# Tuning a nanobody against a copper-binding protein

The starting design was a 120-residue nanobody that had no reliably predicted position on its target, a copper-binding protein from Alphaproteobacteria. Every structure and binding outcome here was computed, and none was measured.

Target sequence: MKFAFALVASLAIVGAAQAQDHGGHGGHAGHEASAAAVEGIGVVRAIDAKKASITINHEPIKALNWPQMTMPFKVSDPAVLANVKVGAKVRFTLKDKKITAIRPF

Starting nanobody: EVQLVESGGGLVQAGGSLRLSCAASGFSVSTANTTWYRQAPGKEREWVAAISNSGSTLYADSVKGRFTISRDNSKNTVYLQMNSLKPEDTAVYYCNVIAFSLGYFWDEYWGQGTQVTVSS

A model of the two together, with the target as the first chain:
């Protein structure tokens, strides 16, 4: 949708971290790659490999202020889905709105 | 077309109550995650409360026990019942929705906001 502005960028709360320019400032100079990644836990409800999508009923994710919910996620690489099955309890990493890592418990 | 219209704001004395509404069109609130945010002048936007598509709720510590988020699917509307209001609750309140669509894991939408002013 157009509110480009969606200022999604204003994921601000997280992004407001920018407003602070965290203490790892100098570190950002090409060494910290993992800032802003968020971990979640949930049960896989569906996998759509063709759309590179996985639906997870996840527990609350405090860092994002998300309650428990069932929602689809895009994966950064379909290969992360290779060993994941519907019904599995998983731990996953979320970065830039995509799952970048996922593993069974 | 997705639209979110907030209403129910106004001027109220401390200790009073208001109920905000976020009326949605273009999607069903039962399949979306709805969040209320608020922003006071000169401050960053603050997350307040959320209700997920499964009905699960979560509240900011500053409002827990005083605010209740709920959903009425037949009216396609999410509510924020605000009780025991304090001057610190004065802000523009925004409804935010994460709606799931084919081809994308989510789309995010915002309303234009409704003003809440709590006088002492």
């Amino acid at each position: 949708m157009k509110f480009a502005f969606a200022l999604v960028a204003s994921l601000a709360i997280v992004g407001a971290a920018q407003a602070q320019d965290h203490g790892g400032h100098g570190g950002h100079a090409g060494h910290e790659a993992s800032a802003a990644a968020v971990e979640g836990i949930g049960v896989v409800r569906a996998i759509d490999a063709k759309k590179a999508s996985i639906t997870i009923n996840h527990e609350p994710i405090k860092a994002l202020n998300w309650p428990q919910m069932t929602m689809p996620f895009k994966v950064s690489d379909p290969a992360v889905l290779a060993n994941v099955k519907v019904g599995a309890k998983v731990r996953f990493t979320l970065k830039d709105k995509k799952i970048t890592a996922i593993r069974p418990f | 077309e997705v639209q979110l219209v907030e209403s129910g704001g106004g001027l109220v004395q401390a200790g009073g109550s208001l109920r905000l509404s976020c009326a949605a069109s273009g999607f069903s609130v039962s399949t979306a995650n709805t969040t209320w945010y608020r922003q006071a002048p000169g401050k960053e936007r603050e997350w307040v409360a959320a209700i997920s598509n499964s009905g699960s709720t979560l509240y900011a510590d500053s409002v827990k026990g005083r605010f209740t988020i709920s959903r009425d699917n037949s009216k396609n509307t999410v509510y924020l019942q605000m009780n025991s209001l304090k001057p610190e609750d004065t802000a523009v309140y925004y409804c935010n929705v994460i709606a799931f669509s084919l081809g994308y894991f989510w789309d995010e939408y915002w309303g234009q906001g409704t003003q809440v002013t709590v006088s002492s």

Residues are numbered sequentially along each chain, not by an antibody scheme. Each mutant was compared with the baseline, the best design up to that point.

## S to N at position 54, Y to R at position 104

Together, these mutations were predicted to strengthen binding, and both were carried forward. The nanobody now had a defined position, with N54 in CDR2 lying against the target's M69 and hydrogen bonding to its T70. R104 in CDR3 found no consistent partner, though this mutant alone could not divide the credit.

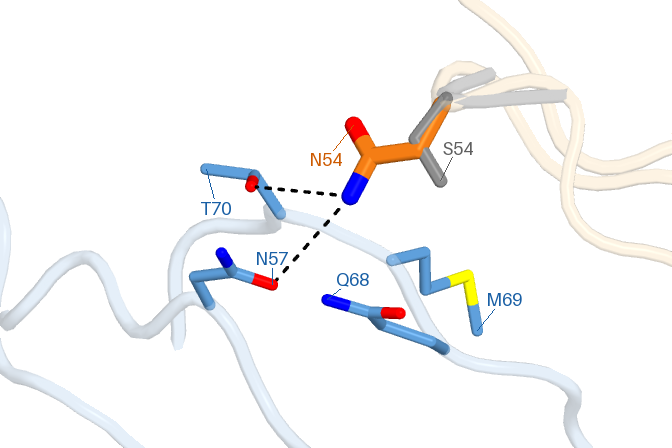
S to N at position 54 near target N57, Q68, M69 and T70, with the old side chain gray, the new one orange and target residues blue. Each close-up shows one of several predicted models, with close polar atoms joined by dashes; the text counts only contacts that most of the models share.

## I to L at position 98

This CDR3 mutation was predicted to strengthen binding and joined the baseline. I98 had made no dependable contact, whereas L98 rested against the target's W66. The nanobody moved, and its W106 gained contact with target F73. Leucine branches farther from the backbone than isoleucine, which may have helped the loop settle.

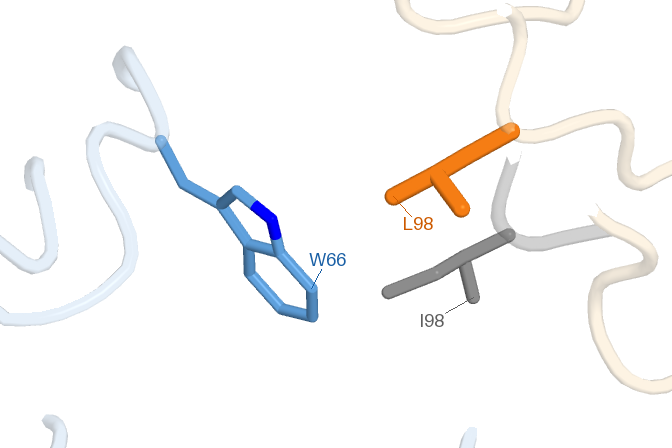
I to L at position 98 beside target W66.

## E to D at position 108

Shortening this CDR3 side chain was predicted to weaken binding sharply. E108 had hydrogen bonded to target S10, while D108 only grazed target K97. The nanobody shifted, gaining a hydrogen bond from its Y37 to target N65. However, N54 lost its bonds to target N57 and T70, and F105 left target S53. Those distant losses may have mattered more than the local one.

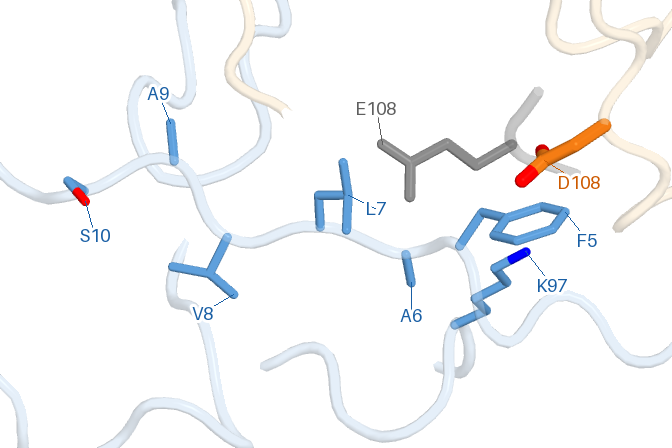
E to D at position 108, with target F5 through S10 and K97.

## L to F at position 98, R to D at position 104

Predicted binding weakened greatly with this CDR3 pair. F98 still met target W66, and D104 brushed target P72 and K74, where arginine had lacked a partner. As the nanobody moved, its F105 lost target S53 and its W106 lost target L94. The larger ring, the reversed charge or both could have been responsible.

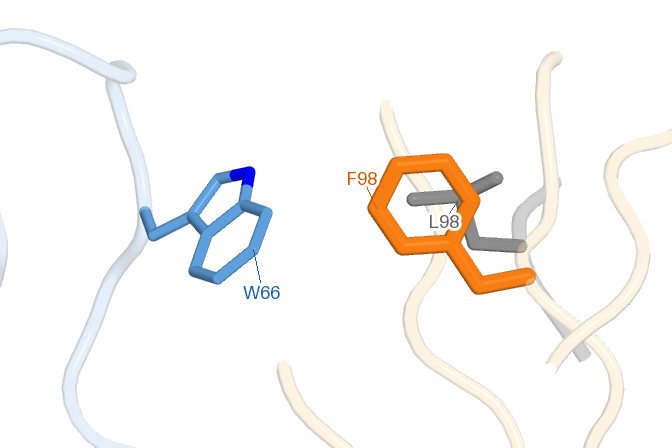
L to F at position 98 beside target W66.

## F to V at position 100

A valine at this CDR3 position was predicted to weaken binding. F100 had covered the target's M71 and P72, and V100 held on to neither. The nanobody's W106 picked up target P72 but let go of L94. This nonpolar stretch of strand probably needed the reach and broad face of the ring.

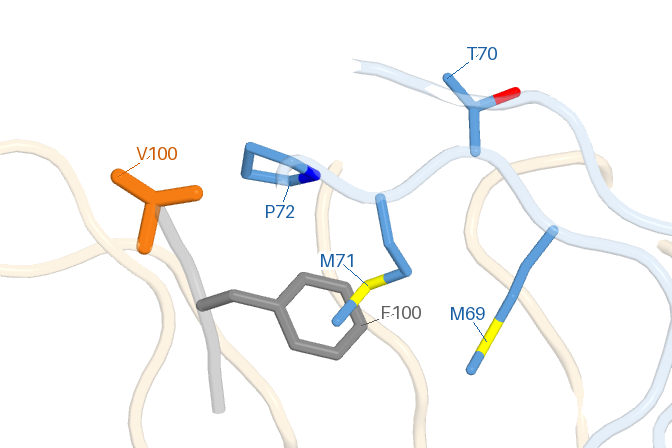
F to V at position 100, with target M69, T70, M71 and P72.

## S to R at position 52

This CDR2 mutation was predicted to weaken binding severely. S52 had nestled against target P67 and M69 while hydrogen bonding to the Q68 backbone, and arginine kept only that bond. The nanobody's T35 and Y37 gained contacts, but W47 left target N65, N53 lost its bond to the target's T70 backbone, and N54 lost its bond to target N57. The site seemed too tight for a long, charged side chain.

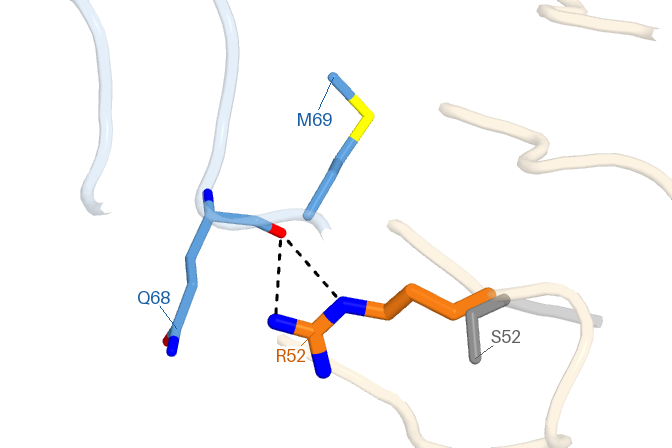
S to R at position 52 near target Q68 and M69.

## N to H at position 54, E to F at position 108

The prediction for this pair was much weaker binding. H54 kept target M69 and hydrogen bonded to both the side chain and backbone of T70, but lost the bond to target N57. F108 exchanged the bond to target S10 for a glancing touch on F3. Either lost bond, or the accompanying shift in position, may have contributed.

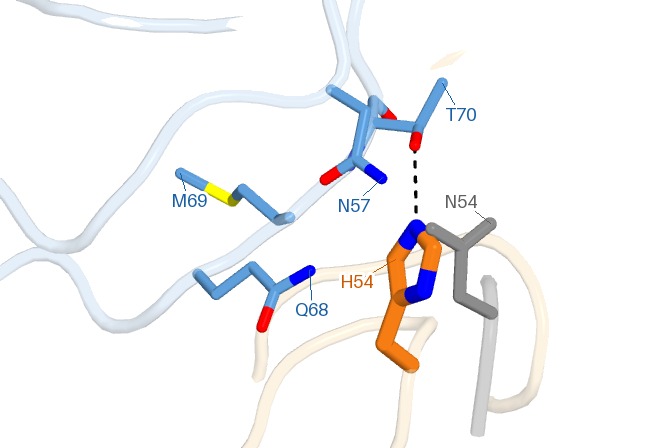
N to H at position 54, with target N57, Q68, M69 and T70.

## N to S at position 54

Restoring the original serine was predicted to weaken binding. S54 bonded to the target's Q68 backbone in place of asparagine's contacts with N57, M69 and T70. In CDR3, F105 and W106 lost target S53 and L94, respectively. This single reversal showed that N54 contributed in its own right, probably because its amide reached partners that serine could not.

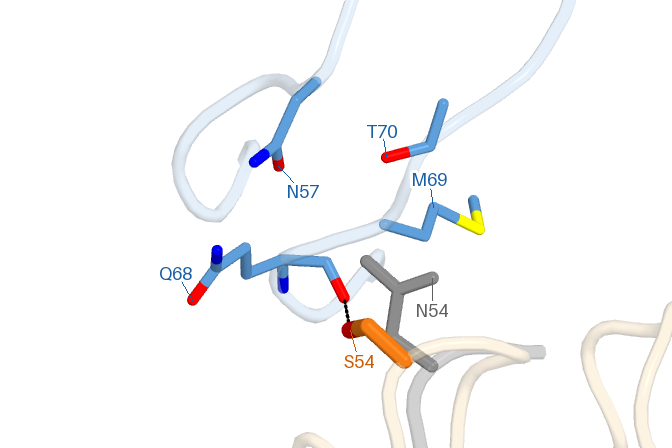
N to S at position 54, with target N57, Q68, M69 and T70.

## N to V at position 33, I to F at position 51

These mutations, in CDR1 and CDR2, were together predicted to weaken binding. V33 touched target M69 as asparagine had, while F51 lost isoleucine's faint contact with target P67. The nanobody's T35, Y37 and R45 gained contacts, but W47 left target N65 and S52 lost target P67 and Q68. Disturbing S52 may have been costly, though neither mutation could be singled out.

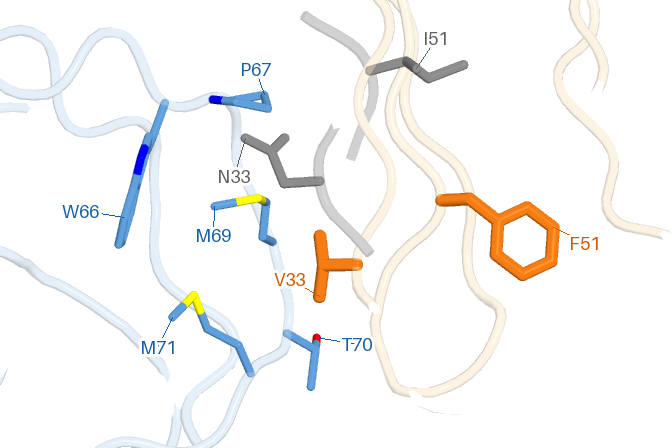
N to V at position 33 and I to F at position 51, with target W66, P67, M69, T70 and M71.

## N to Y at position 54, R to V at position 104

This combination was predicted to weaken binding substantially. The nanobody adopted a different orientation, with Y54 leaning on target T70 and V104 on target S53. Position 54 lost both its hydrogen bonds and its contact with target M69. A bulky ring plausibly suited that spot poorly, although valine's share was unknown.

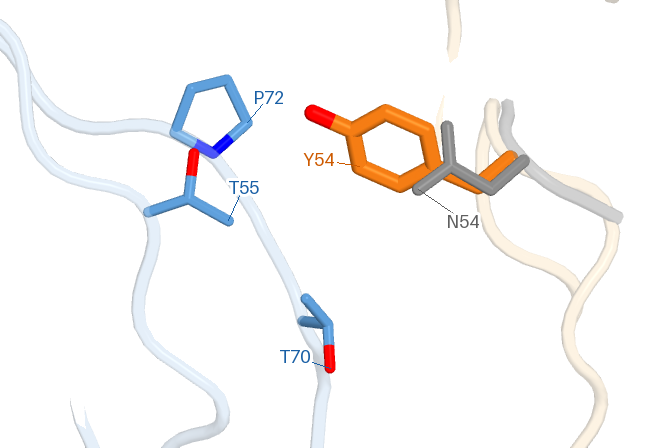
N to Y at position 54, with target T55, T70 and P72.

## N to Q at position 54

Even this conservative mutation was predicted to weaken binding. Q54 retained target M69 and the hydrogen bond to T70, but not the bond to target N57, and the nanobody's W106 slipped off target L94. Since the amide was preserved, side-chain length appeared to matter as well as chemistry.

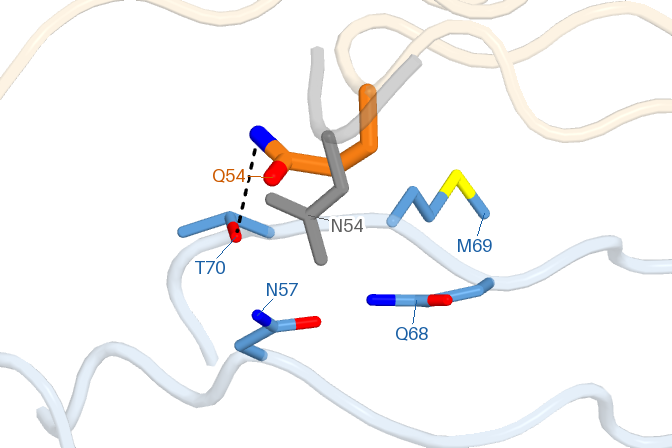
N to Q at position 54, with target N57, Q68, M69 and T70.

## N to H at position 33

Histidine here was predicted to weaken binding by a wide margin. Yet H33 touched the target's W66, P67 and M69, where asparagine had reached only M69. The contacts did not explain the result. A rigid, polar ring may have fitted this nonpolar patch awkwardly.

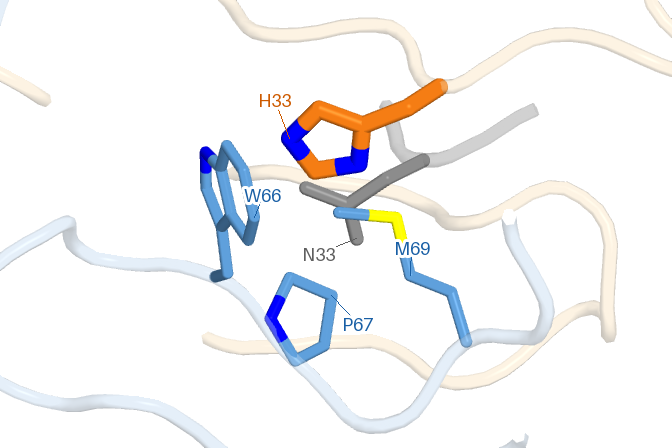
N to H at position 33, with target W66, P67 and M69.

## S to G at position 56, L to K at position 98

Binding was predicted to weaken drastically with this pair, and the nanobody could no longer be placed reliably. S56 in CDR2 had rested against target Q68, and L98 against target W66. Glycine removed a side chain and may have loosened the loop, while lysine put a charge at a hydrophobic contact. Either could have done the damage.

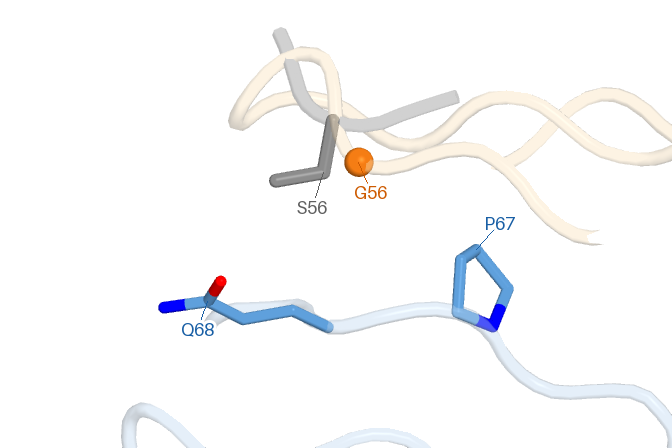
S to G at position 56, with target P67 and Q68.

## T to I at position 57

This CDR2 mutation was predicted to weaken binding. The nanobody's T57 had only skimmed target P67, and I57 had no lasting contact. The nanobody shifted, but so small a change in contacts offered little explanation.

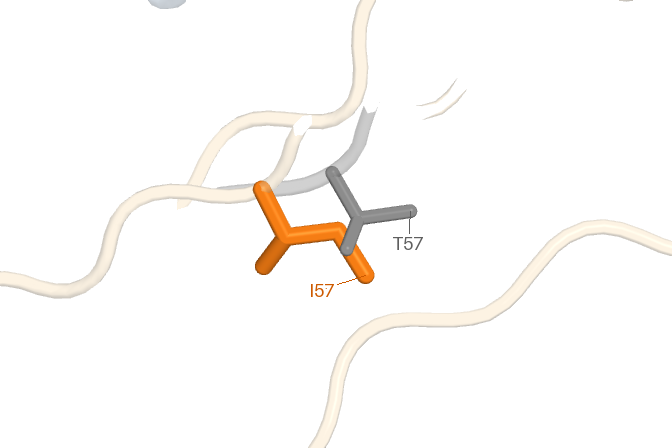
T to I at position 57, with no target residue close enough to be drawn.

## Y to L at position 109

Weaker binding was predicted for this CDR3 mutation, although neither side chain consistently touched the target. The nanobody moved, and its N54 lost the hydrogen bond to target N57. The tyrosine ring may have helped indirectly, by supporting the shape of CDR3.

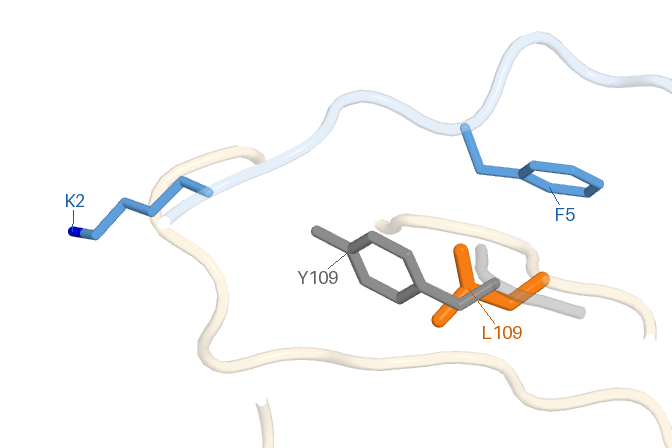
Y to L at position 109, with target K2 and F5.

## N to M at position 33

Methionine was predicted to strengthen binding, and this mutant became the baseline. M33 extended asparagine's contact with target M69 to W66 and P67, while the nanobody's L98 left target W66 and its W106 left L94. Histidine had touched the same residues and fared far worse, so the gain probably came from a flexible, nonpolar chain molding itself to the patch. Valine, tested only alongside another mutation, had not reached as far.

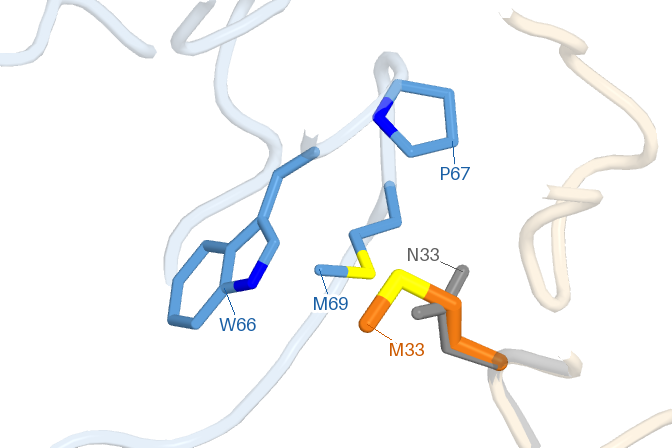
N to M at position 33, with target W66, P67 and M69.

## E to Y at position 108

Predicted binding was essentially unchanged, so the baseline stayed. By now E108 had no regular partner, and Y108 merely brushed target F3 and W66. The earlier bond to target S10 was evidently not a fixed feature of the interface.

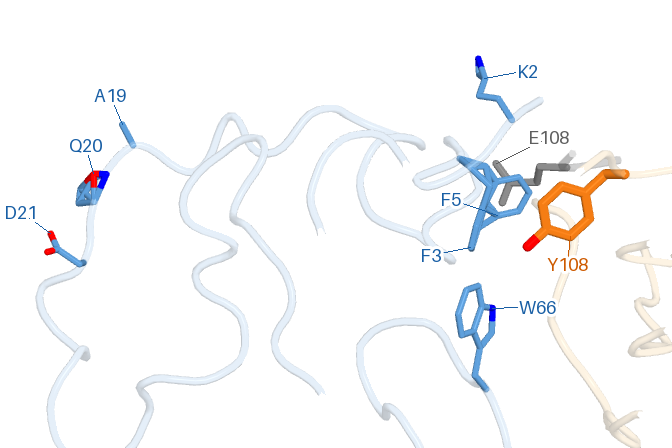
E to Y at position 108, with nearby target residues including F3 and W66.

## R to Y at position 104, Y to F at position 109

This pair was predicted to leave binding about the same and was not kept. Neither position engaged the target consistently, before or after. The result suggested that arginine was dispensable at 104, and fitted the idea that the ring at 109 mattered more than its hydroxyl.

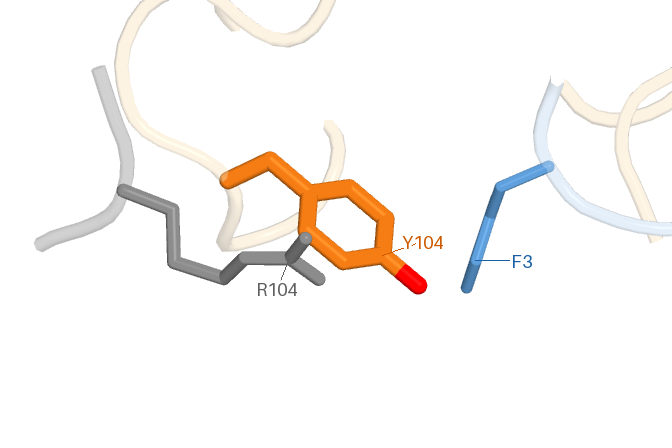
R to Y at position 104, with target F3.

## R to Y at position 104, E to Y at position 108

These mutations made no real difference to predicted binding, and the baseline stood. Both positions had been unengaged, but Y104 now lay against target K51, S53, P72 and K74, and Y108 grazed target W66. The nanobody's L98 also regained W66. Meanwhile, F100 lost target M69 and F105 lost target P72 and F73, so gains and losses may have canceled.

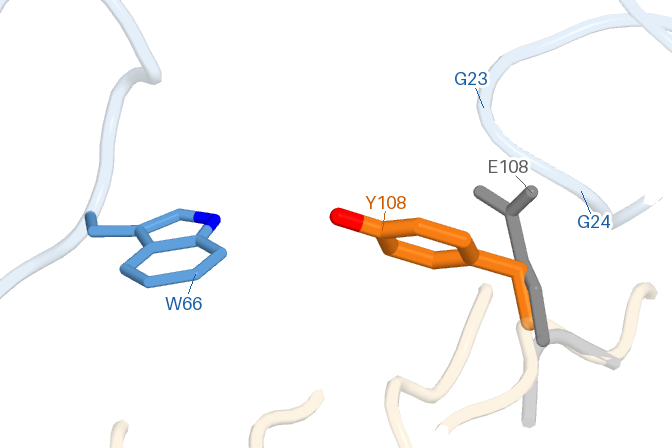
E to Y at position 108, with target G23, G24 and W66.

## The best design

The best design carried M33, N54, L98 and R104. It was predicted to bind far more strongly than the starting nanobody, through a confidently modelled interface.

Final nanobody: EVQLVESGGGLVQAGGSLRLSCAASGFSVSTAMTTWYRQAPGKEREWVAAISNNGSTLYADSVKGRFTISRDNSKNTVYLQMNSLKPEDTAVYYCNVLAFSLGRFWDEYWGQGTQVTVSS

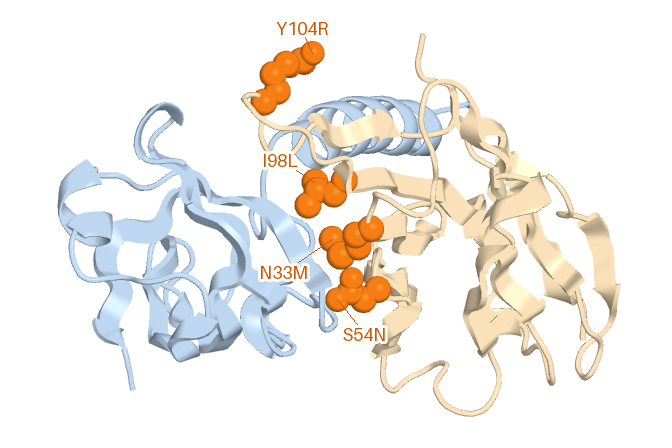
The whole final complex, with the target pale blue, the nanobody pale orange and side chains that differ from the start as orange spheres.

## What this target wants

The predictions favored a binder that followed the target's N65 to Q68 loop and the adjoining M69 to K74 strand. At the loop end, the nanobody's W47, A50 and L58 covered target N65 to P67. Position 33 did best with flexible, nonpolar methionine against target W66, P67 and M69.

In the middle, the models favored compact polar side chains. The nanobody's S52, N53, N54 and S56 hydrogen bonded to target Q68 and T70, and asparagine outperformed both serine and glutamine at 54.

Along the strand, aromatic rings carried the modelled interface. The nanobody's F100 covered target M69, M71 and P72, and F105 met target S53 and P72 to K74. Its W106 spanned target W66, M71, F73 and K97 and bonded to the P72 backbone. Leucine was preferred to isoleucine at 98, although its direct contact did not persist.

The predictions argued against arginine at 52, histidine at 33, isoleucine at 57, aspartate at 108, and replacing the rings at 100 or 109 with aliphatic side chains. Tyrosine was tolerated at 104 and 108 in the final background, but its extra contacts brought no predicted gain.